User: What surface of the target does this binder cover?

Reply: The target is a bacterial SDR family oxidoreductase. The minibinder covers its N-terminal tail, its first strand and neighbouring helices, a largely nonpolar surface with some polar groups.

User: Here are the sequences.

Target: MGPISVLINNAGVVLNKNIQQTSLEDFETVLRINTTGPFLGIEAVLPSMLQHRKGSIINISSIAGLVGFTNCIAYVASKYALRGMTKTAALELAKEGIRVNSIHPGVIKTPMIMGNDIADQVDQISAGIPMGRIGEPIEVAQLALYLASDESSYCTGSEFTADGGLTAQ

Starting binder: MTLEFPPIKHKNTIIIFAADADPAPALATDEDGNPVVATVNSKGELEIIDTAEDPEPYVSPDGKHVLEILEDGSARLTIRDKDE

In silico complex, binder last:
């Protein structure tokens, strides 16, 4: 494999438990997957990106990295941490030709959402989104492709929200 | 759970999916844009898995993650629940 020019950190697990129900092990597992995992991805690609003085690192965070949600203390913490790592990595790597940005998806259609008795929940969730619908995976992927490309050459250290306007309210 | 991903358009790209595995499976493209499987371990080390001559899906050491590249260049990640 030749020089590495793009990394997309797309790891994520959510844990729906209130504070009292969240064990230390639960908390640490979510952070290990959602935060430490992307850190290891960055370390894995840096030798190649530094040698070639070119790279784009895209961290898939969440609107939970921008605002809080109940019953998600480990998830929210992990996505805020990923946003912080994005900014520090961007600052340290800017003069090396390496850009680092985060994407903050809102509610996105997944196989889990397409199941059973959730049609009413999707309608209710959609009503709370200014665009009136949940997003499609391709809509997040296209933003990642833009950030991967030289068309985004002046973007680094930034948060890119794809949530149908949900957190603008 | 099974996730499907369209072909990656960009060359020299790595997408890391499942951080709960060690090593974590990743989908990558080489400098010609051909899809390949890679892994990232707990020390941050990248390894490219050469599957060009072997059509078998990649299976993580714990059996929980199966990553395969399909004929059209798309990828399928299967995440097995608690049991195999």
């Amino acid at each position: 494999m030749g020089p590495i020019s793009v990394l997309i950190n797309n790891a994520g697990v959510v844990l729906n438990k209130n504070i009292q129900q969240t064990s230390l092990e639960d908390f640490e597992t979510v952070l290990r997957i959602n935060t430490t995992g992307p850190f290891l991805g960055i370390e894995a690609v840096l030798p190649s990106m530094l040698q070639h003085r070119k790279g784009s690192i895209i961290n898939i965070s969440s609107i939970a990295g921008l605002v809080g949600f109940t019953n998600c203390i480990a998830y929210v913490a992990s996505k805020y941490a990923l946003r912080g790592m994005t900014k520090t990595a961007a600052l340290e790597l800017a003069k090396e030709g390496i850009r680092v940005n985060s994407i903050h998806p809102g509610v996105i259609k997944t196989p889990m959402i397409m199941g059973n008795d959730i049609a009413d929940q999707v309608d209710q969730i959609s009503a709370g989104i200014p665009m009136g619908r949940i997003g499609e995976p391709i809509e997040v992927a296209q933003l990642a492709l833009y950030l991967a490309s030289d068309e985004s050459s002046y973007c680094t250290g930034s948060e890119f929200t794809a949530d149908g306007g949900l957190t603008a309210q | 759970m099974t996730l499907e991903f369209p072909p990656i358009k960009h060359k020299n790209t790595i997408i890391i999916f499942a951080a709960d595995a060690d090593p974590a499976p990743a989908l990558a493209t080489d400098e010609d844009g051909n899809p390949v499987v890679a892994t990232v371990n707990s020390k941050g080390e990248l390894e490219i898995i050469d599957t060009a001559e072997d059509p078998e899906p990649y299976v993580s050491p714990d059996g929980k993650h199966v990553l395969e590249i399909l004929e059209d260049g798309s990828a399928r990640l299967t995440i097995r629940d608690k049991d195999e």

How do they fit together?

Reply: The binder's second strand pairs with the target's first, with backbone hydrogen bonds running from target Ser5 to Asn10. Other binder strands and loops meet target Met1 and the helical surface from Ile33 to Ala44. All structures and outcomes here are computational predictions, and none has been measured. Each design is compared with the incumbent, the best design so far.

User: What does G44T/L46T do to the starting binder?

Reply: The modelled interaction gets weaker, and no reliable pose emerges. In the binder's fifth strand, Gly44 makes a backbone hydrogen bond with target Ala44, while Leu46 grazes target Ile4 and Ala44. A branched threonine may not fit the glycine's backbone shape, but either substitution could be responsible.

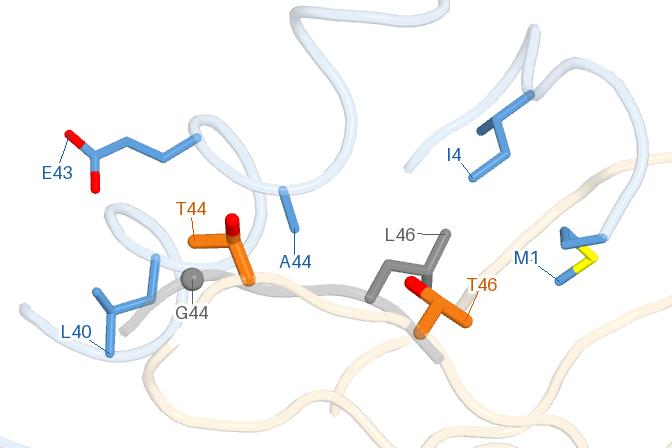
G44T/L46T near target Ile4, Glu43 and Ala44, with old side chains gray, new ones orange and target residues blue. Each close-up shows one of several predicted models, with close polar atoms joined by dashes; the description keeps to bonds found in a majority of the models.

User: And H10I/T39V?

Reply: The predicted effect is negative, leaving the binder's placement uncertain. Its loop residue His10 rests against target Leu145 and Ala148, while Thr39, in the fourth strand, has no consistent target contact. Both substitutions remove polar groups, and their effects cannot be separated.

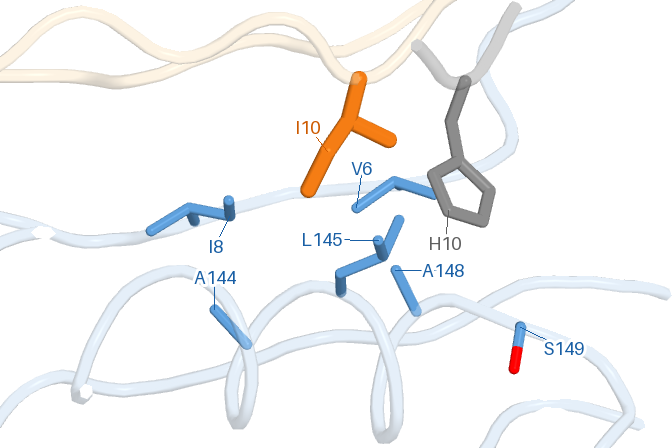
H10I beside target Leu145 and Ala148.

User: How does A19P fare?

Reply: It weakens the modelled interaction, and the complex cannot be placed with confidence. Binder Ala19 sits in a loop against target Ile33. Proline restricts the backbone and removes its amide hydrogen, which may disturb the loop's approach to that helix.

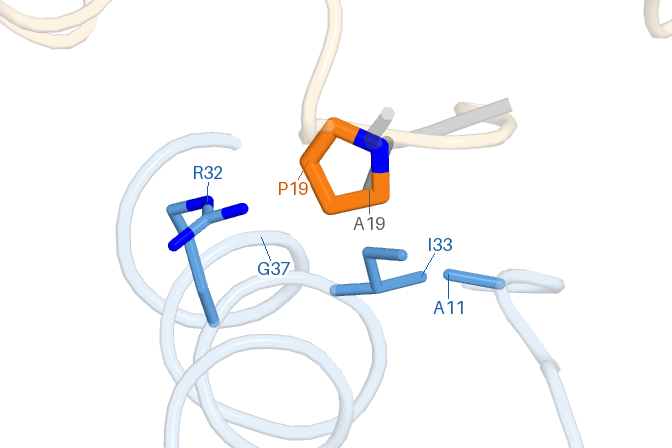
A19P near target Arg32 and Ile33.

User: What about I15V/L46K?

Reply: The effect is predicted to be negative, with no dependable pose. Binder Ile15, on the pairing strand, leans against target Ile8, and valine offers one carbon less. Lys46 would bring a charge near the nonpolar target Ile4 and Ala44. Either could matter, and the starting binder remains the incumbent.

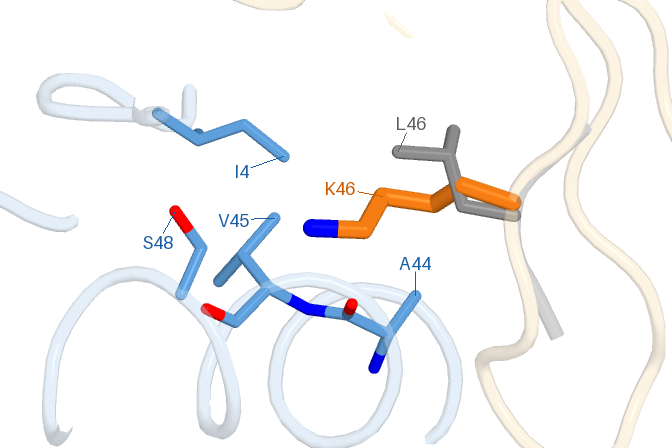
L46K, laid onto the earlier design's pose, near target Ile4, Ala44 and Val45.

User: What happens with I16N?

Reply: The modelled interaction gets much stronger. On the pairing strand, binder Ile16 lies against target Leu7 and Gly41. Asparagine gives up those contacts but keeps the backbone hydrogen bonds to target Ile8 and Asn10. It also nestles against target Asn9 and hydrogen bonds to both that residue and the backbone of Gly37. The likely lesson is that this spot holds polar groups that a small amide can satisfy and a hydrocarbon cannot.

Elsewhere, binder Ile14, Ala18 and Leu46 gain contacts with target Val45, Gly37 and Ala44 respectively, while binder Ala28 leaves target Met1. I16N is carried forward as the new incumbent.

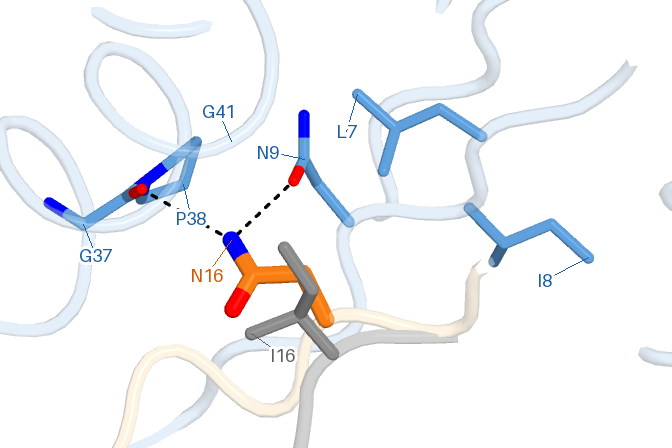
I16N among target Leu7, Asn9, Gly37 and Gly41.

User: What does A18V/E31D do on that background?

Reply: Its predicted effect is negative. Binder Ala18, in a loop, touches target Ala11 and Gly37, whereas valine contacts Ile33, Gly37 and Pro38. In another loop, binder Glu31 lies against target Gly2, and aspartate hydrogen bonds to that residue's backbone. The new contacts bring no benefit overall. Valine may crowd the helix, though its part is not isolated.

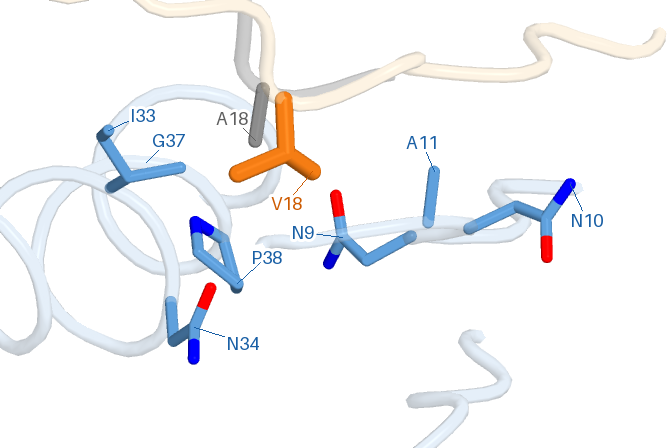
A18V near target Ala11, Ile33, Gly37 and Pro38.

User: And V40Q?

Reply: The modelled interaction becomes far weaker, and the pose is no longer trustworthy. Binder Val40, in the fourth strand, sits against target Leu40 and Ala44. Glutamine probably suits this nonpolar patch poorly, because its amide would give up water without finding a good partner.

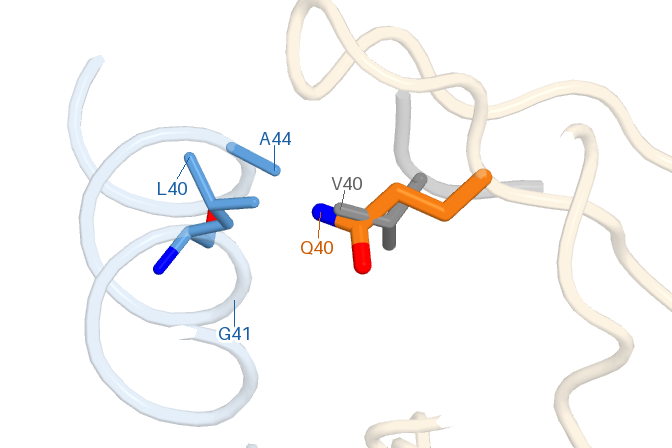
V40Q facing target Leu40, Gly41 and Ala44.

User: How about N16Q/I48M?

Reply: The predicted effect is strongly negative. Binder Gln16 retains asparagine's hydrogen bonds but loses the close fit against target Asn9. Met48, in the fifth strand, touches target Met1 just as isoleucine does. Binder Ile14 also loses target Val45, and Ala18 loses Gly37. The longer amide may push the surfaces apart, although Met48 could contribute. Keeping the same hydrogen bonds does not ensure the same outcome.

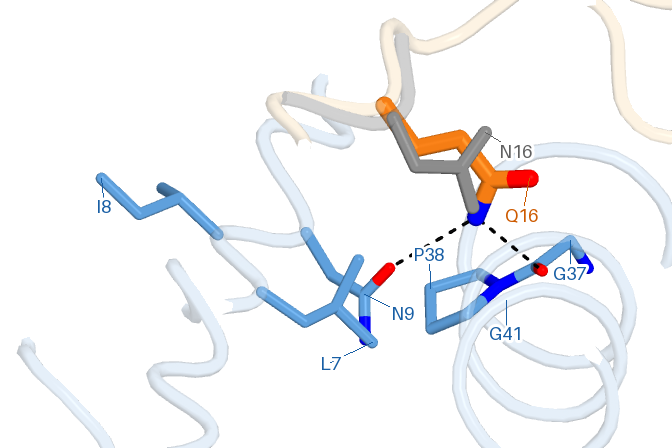
N16Q near target Asn9, Gly37 and Pro38.

User: What comes of D20N?

Reply: The modelled interaction gets weaker. In the incumbent, the binder's loop residue Asp20 forms a salt bridge with target Arg32 and touches Ile33. Asparagine keeps the Ile33 contact but loses the bridge. Since the two side chains are nearly the same size, the negative charge appears to be what counts.

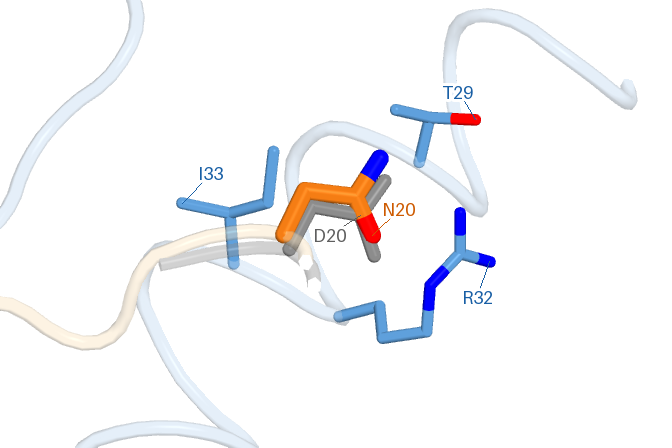
D20N beside target Arg32 and Ile33.

User: And N12Y/N16D?

Reply: This pair has a large negative predicted effect, and the pose shifts. Binder Asn12 anchors one end of the strand pairing, hydrogen bonding with target Pro3, Ser5 and Val6, while tyrosine only brushes Ser5 and Val6. Binder Asp16 loses all of asparagine's hydrogen bonds and merely rests against target Asn10.

Aspartate ordinarily cannot donate a side-chain hydrogen bond to a backbone carbonyl, and tyrosine is much bulkier than asparagine, so either could unsettle the pairing. New contacts, including binder Phe17 with target Gly41, do not compensate.

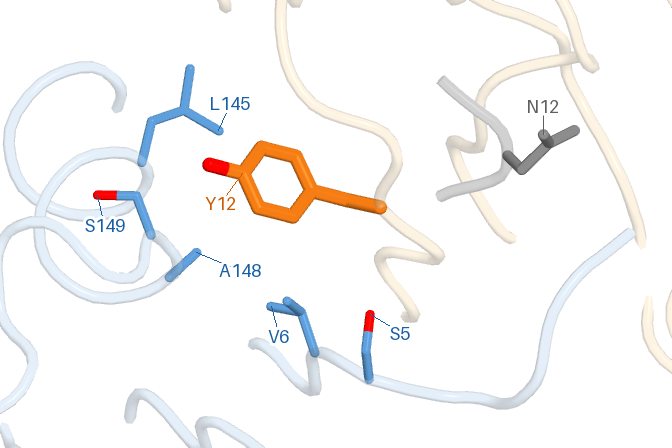
N12Y near target Ser5, Val6 and Leu145, with the old binder laid onto the new pose.

User: What does D20M give?

Reply: A weaker modelled interaction. Binder Met20 lies against both target Arg32 and Ile33, but it cannot form aspartate's salt bridge. Nonpolar contact with the arginine seems a poor replacement for pairing with its charge.

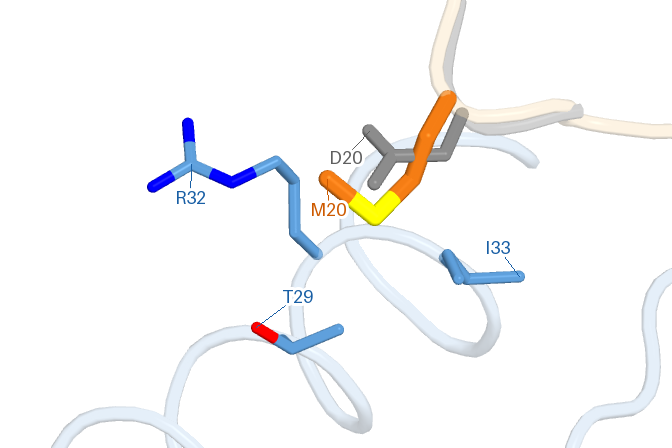
D20M near target Thr29, Arg32 and Ile33.

User: What about T2I?

Reply: The predicted effect is essentially neutral. Position 2 lies in the binder's first strand, and neither threonine nor isoleucine makes lasting contact with the target. The incumbent keeps Thr2.

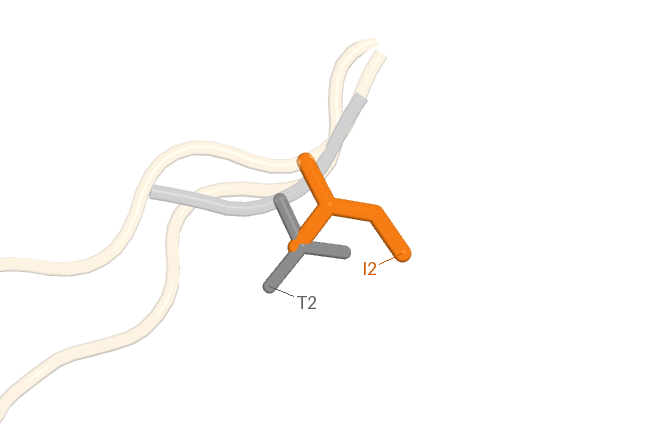
T2I, with no target residue close enough to draw.

User: How does S42L/G44K turn out?

Reply: The modelled interaction weakens. At binder loop position 42, serine and leucine both just skim target Leu40. Binder Lys44 contacts target Phe39 and forms a salt bridge with Glu43, but glycine's backbone hydrogen bond to target Ala44 disappears, as does binder Ile14's contact with target Val45. The new bridge may not repay those losses, though Leu42 could also play a part.

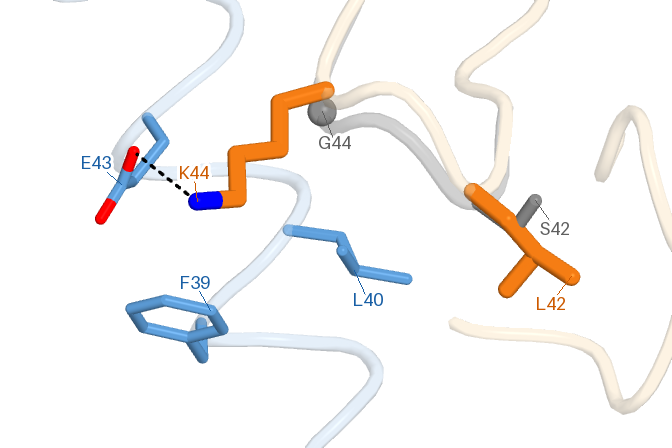
S42L/G44K near target Phe39, Leu40 and Glu43.

User: And K11E?

Reply: The modelled interaction is about the same. In the incumbent, this binder loop position only grazes target Ser5, and that holds with either charge. Binder Phe5 gains contacts with target Ile8 and Asn10, and Pro6 with target Pro137, to no clear benefit. Lys11 stays.

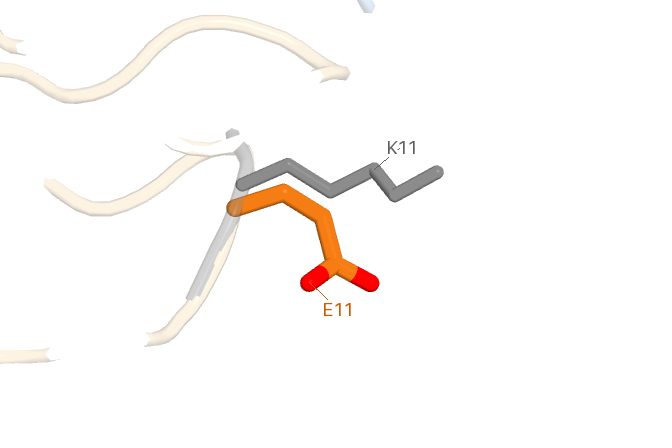
K11E, with no target residue near enough to show.

User: What is the result of I14L/A18G?

Reply: The predicted effect is positive. Binder Leu14 keeps isoleucine's backbone hydrogen bonds to target Val6 and Ile8 and its contacts with Ile4 and Leu7, but loses Val45. Binder Gly18 has only faint contact with target Ala11, Ile33 and Gly37, where alanine sits against Ala11 and Gly37.

These reduced contacts do not explain the gain. Leucine may fit more comfortably, or glycine may let the loop relax, but neither is tested alone. Both join Asn16 in the new incumbent.

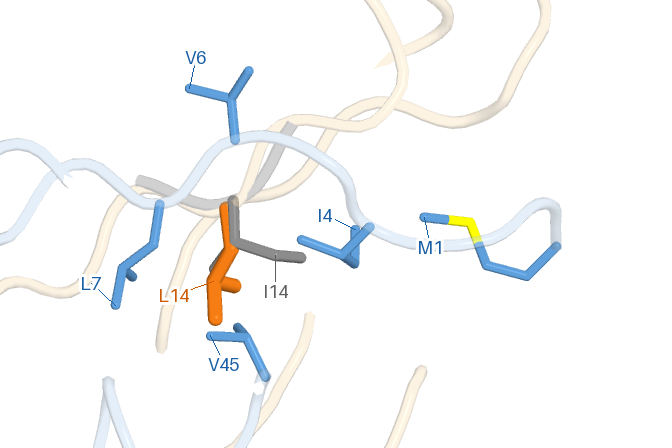
I14L among target Ile4, Leu7 and Val45.

User: What does D20Y do from there?

Reply: It makes the modelled interaction much weaker. Binder Tyr20 keeps the contact with target Ile33 but loses both the salt bridge and the contact with Arg32. Binder Ala19 picks up that arginine, including a hydrogen bond from its own backbone, without rescuing the design. Asparagine, methionine and tyrosine all lack aspartate's charge, which is the simplest shared explanation.

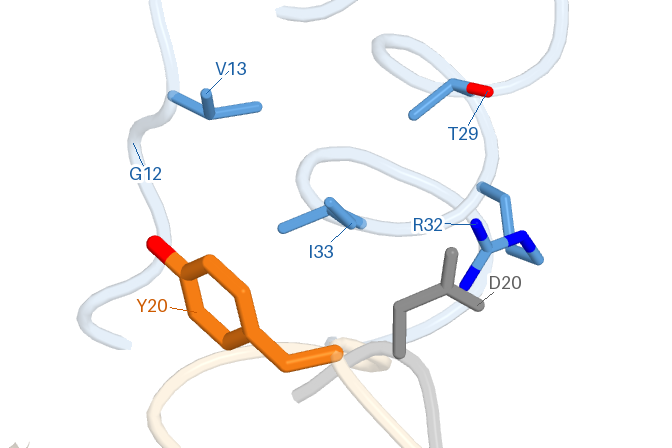
D20Y near target Val13, Arg32 and Ile33.

User: How about L3I/V40Y?

Reply: The predicted effect is negative. Binder position 3, in the first strand, stays clear of the target with either residue. Tyr40 touches target Leu40 and Ala44 as valine does, but binder Gly44 loses its backbone hydrogen bond to target Ala44. The larger ring may hold the binder off the helix, though an indirect effect of Ile3 is possible.

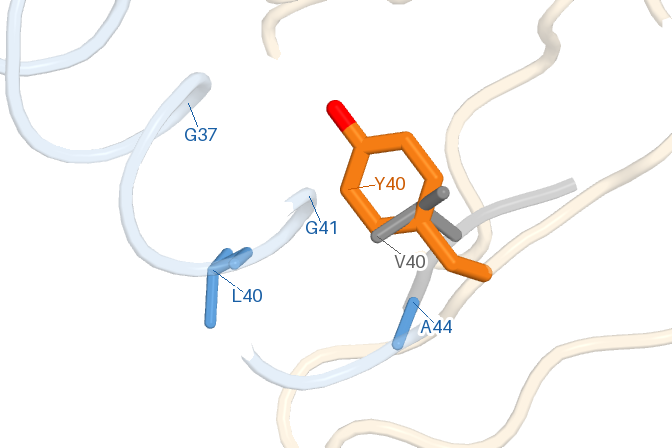
V40Y facing target Gly37, Leu40 and Ala44.

User: And F5A/E31M?

Reply: The modelled interaction gets far weaker. Binder Met31 still lies against target Gly2 but lacks the hydrogen bond that glutamate makes to its backbone in the incumbent. Position 5, in the binder's first strand, has only slight contact with target Asn10 before and after. Removing its aromatic ring might loosen the binder's own fold, so the lost hydrogen bond may be only part of the cause.

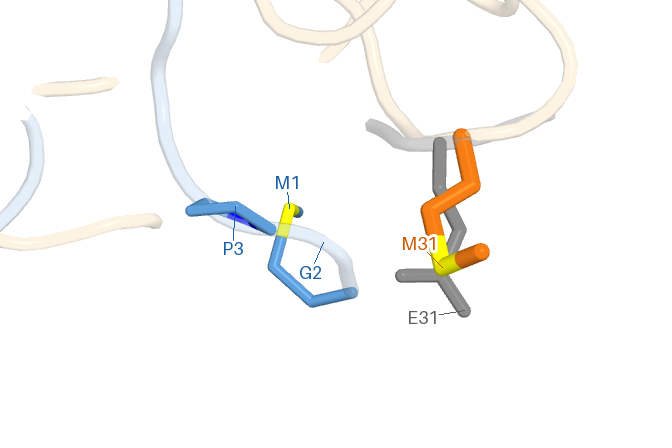
E31M beside target Met1, Gly2 and Pro3.

User: Which design comes out best overall?

Reply: The one carrying I14L/I16N/A18G. Its modelled interaction is far stronger than the starting binder's, and its interface is predicted with confidence.

Final binder: MTLEFPPIKHKNTLINFGADADPAPALATDEDGNPVVATVNSKGELEIIDTAEDPEPYVSPDGKHVLEILEDGSARLTIRDKDE

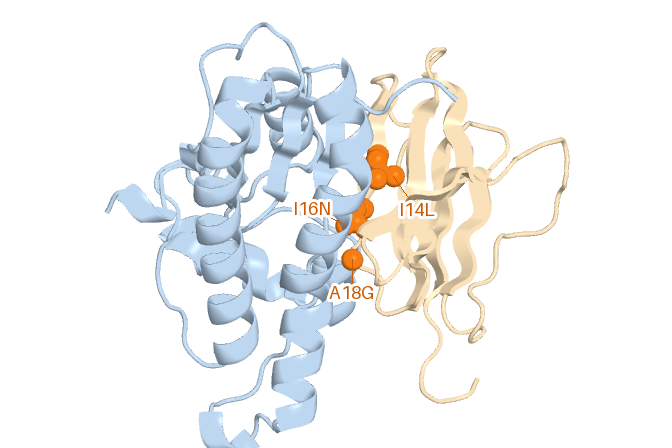
The whole final complex, with the target pale blue, the binder pale orange and side chains that differ from the start as orange spheres.

User: So what does this target want from a binder?

Reply: The predictions favor a strand, binder positions 12 to 16, paired with target Ser5 through Asn10. The clearest gain comes from asparagine at 16, a short, neutral amide that reaches target Asn9 and the Gly37 backbone. The best design also keeps Asn12 near target Pro3, nonpolar Leu14 against Ile4 and Leu7, and Ile15 against Ile8. Leu14 and Gly18 are favored as a pair.

On the helical surface, the predictions favor aspartate at binder 20 for target Arg32, and a compact nonpolar valine at 40 for target Leu40 and Ala44. With less certainty, they support keeping binder Gly44 for its backbone hydrogen bond, Glu31 for target Gly2, His10 against target Leu145, and nonpolar Leu46 and Ile48 against target Ala44 and Met1.

They argue against removing the charge at 20, glutamine at 40 and proline at 19. Paired substitutions also suggest avoiding a longer or charged side chain at 16 and extra bulk at 12, 18, 40 or 44. Positions 2 and 11 tolerate the substitutions tried, but extra contacts alone do not reliably strengthen the modelled interaction.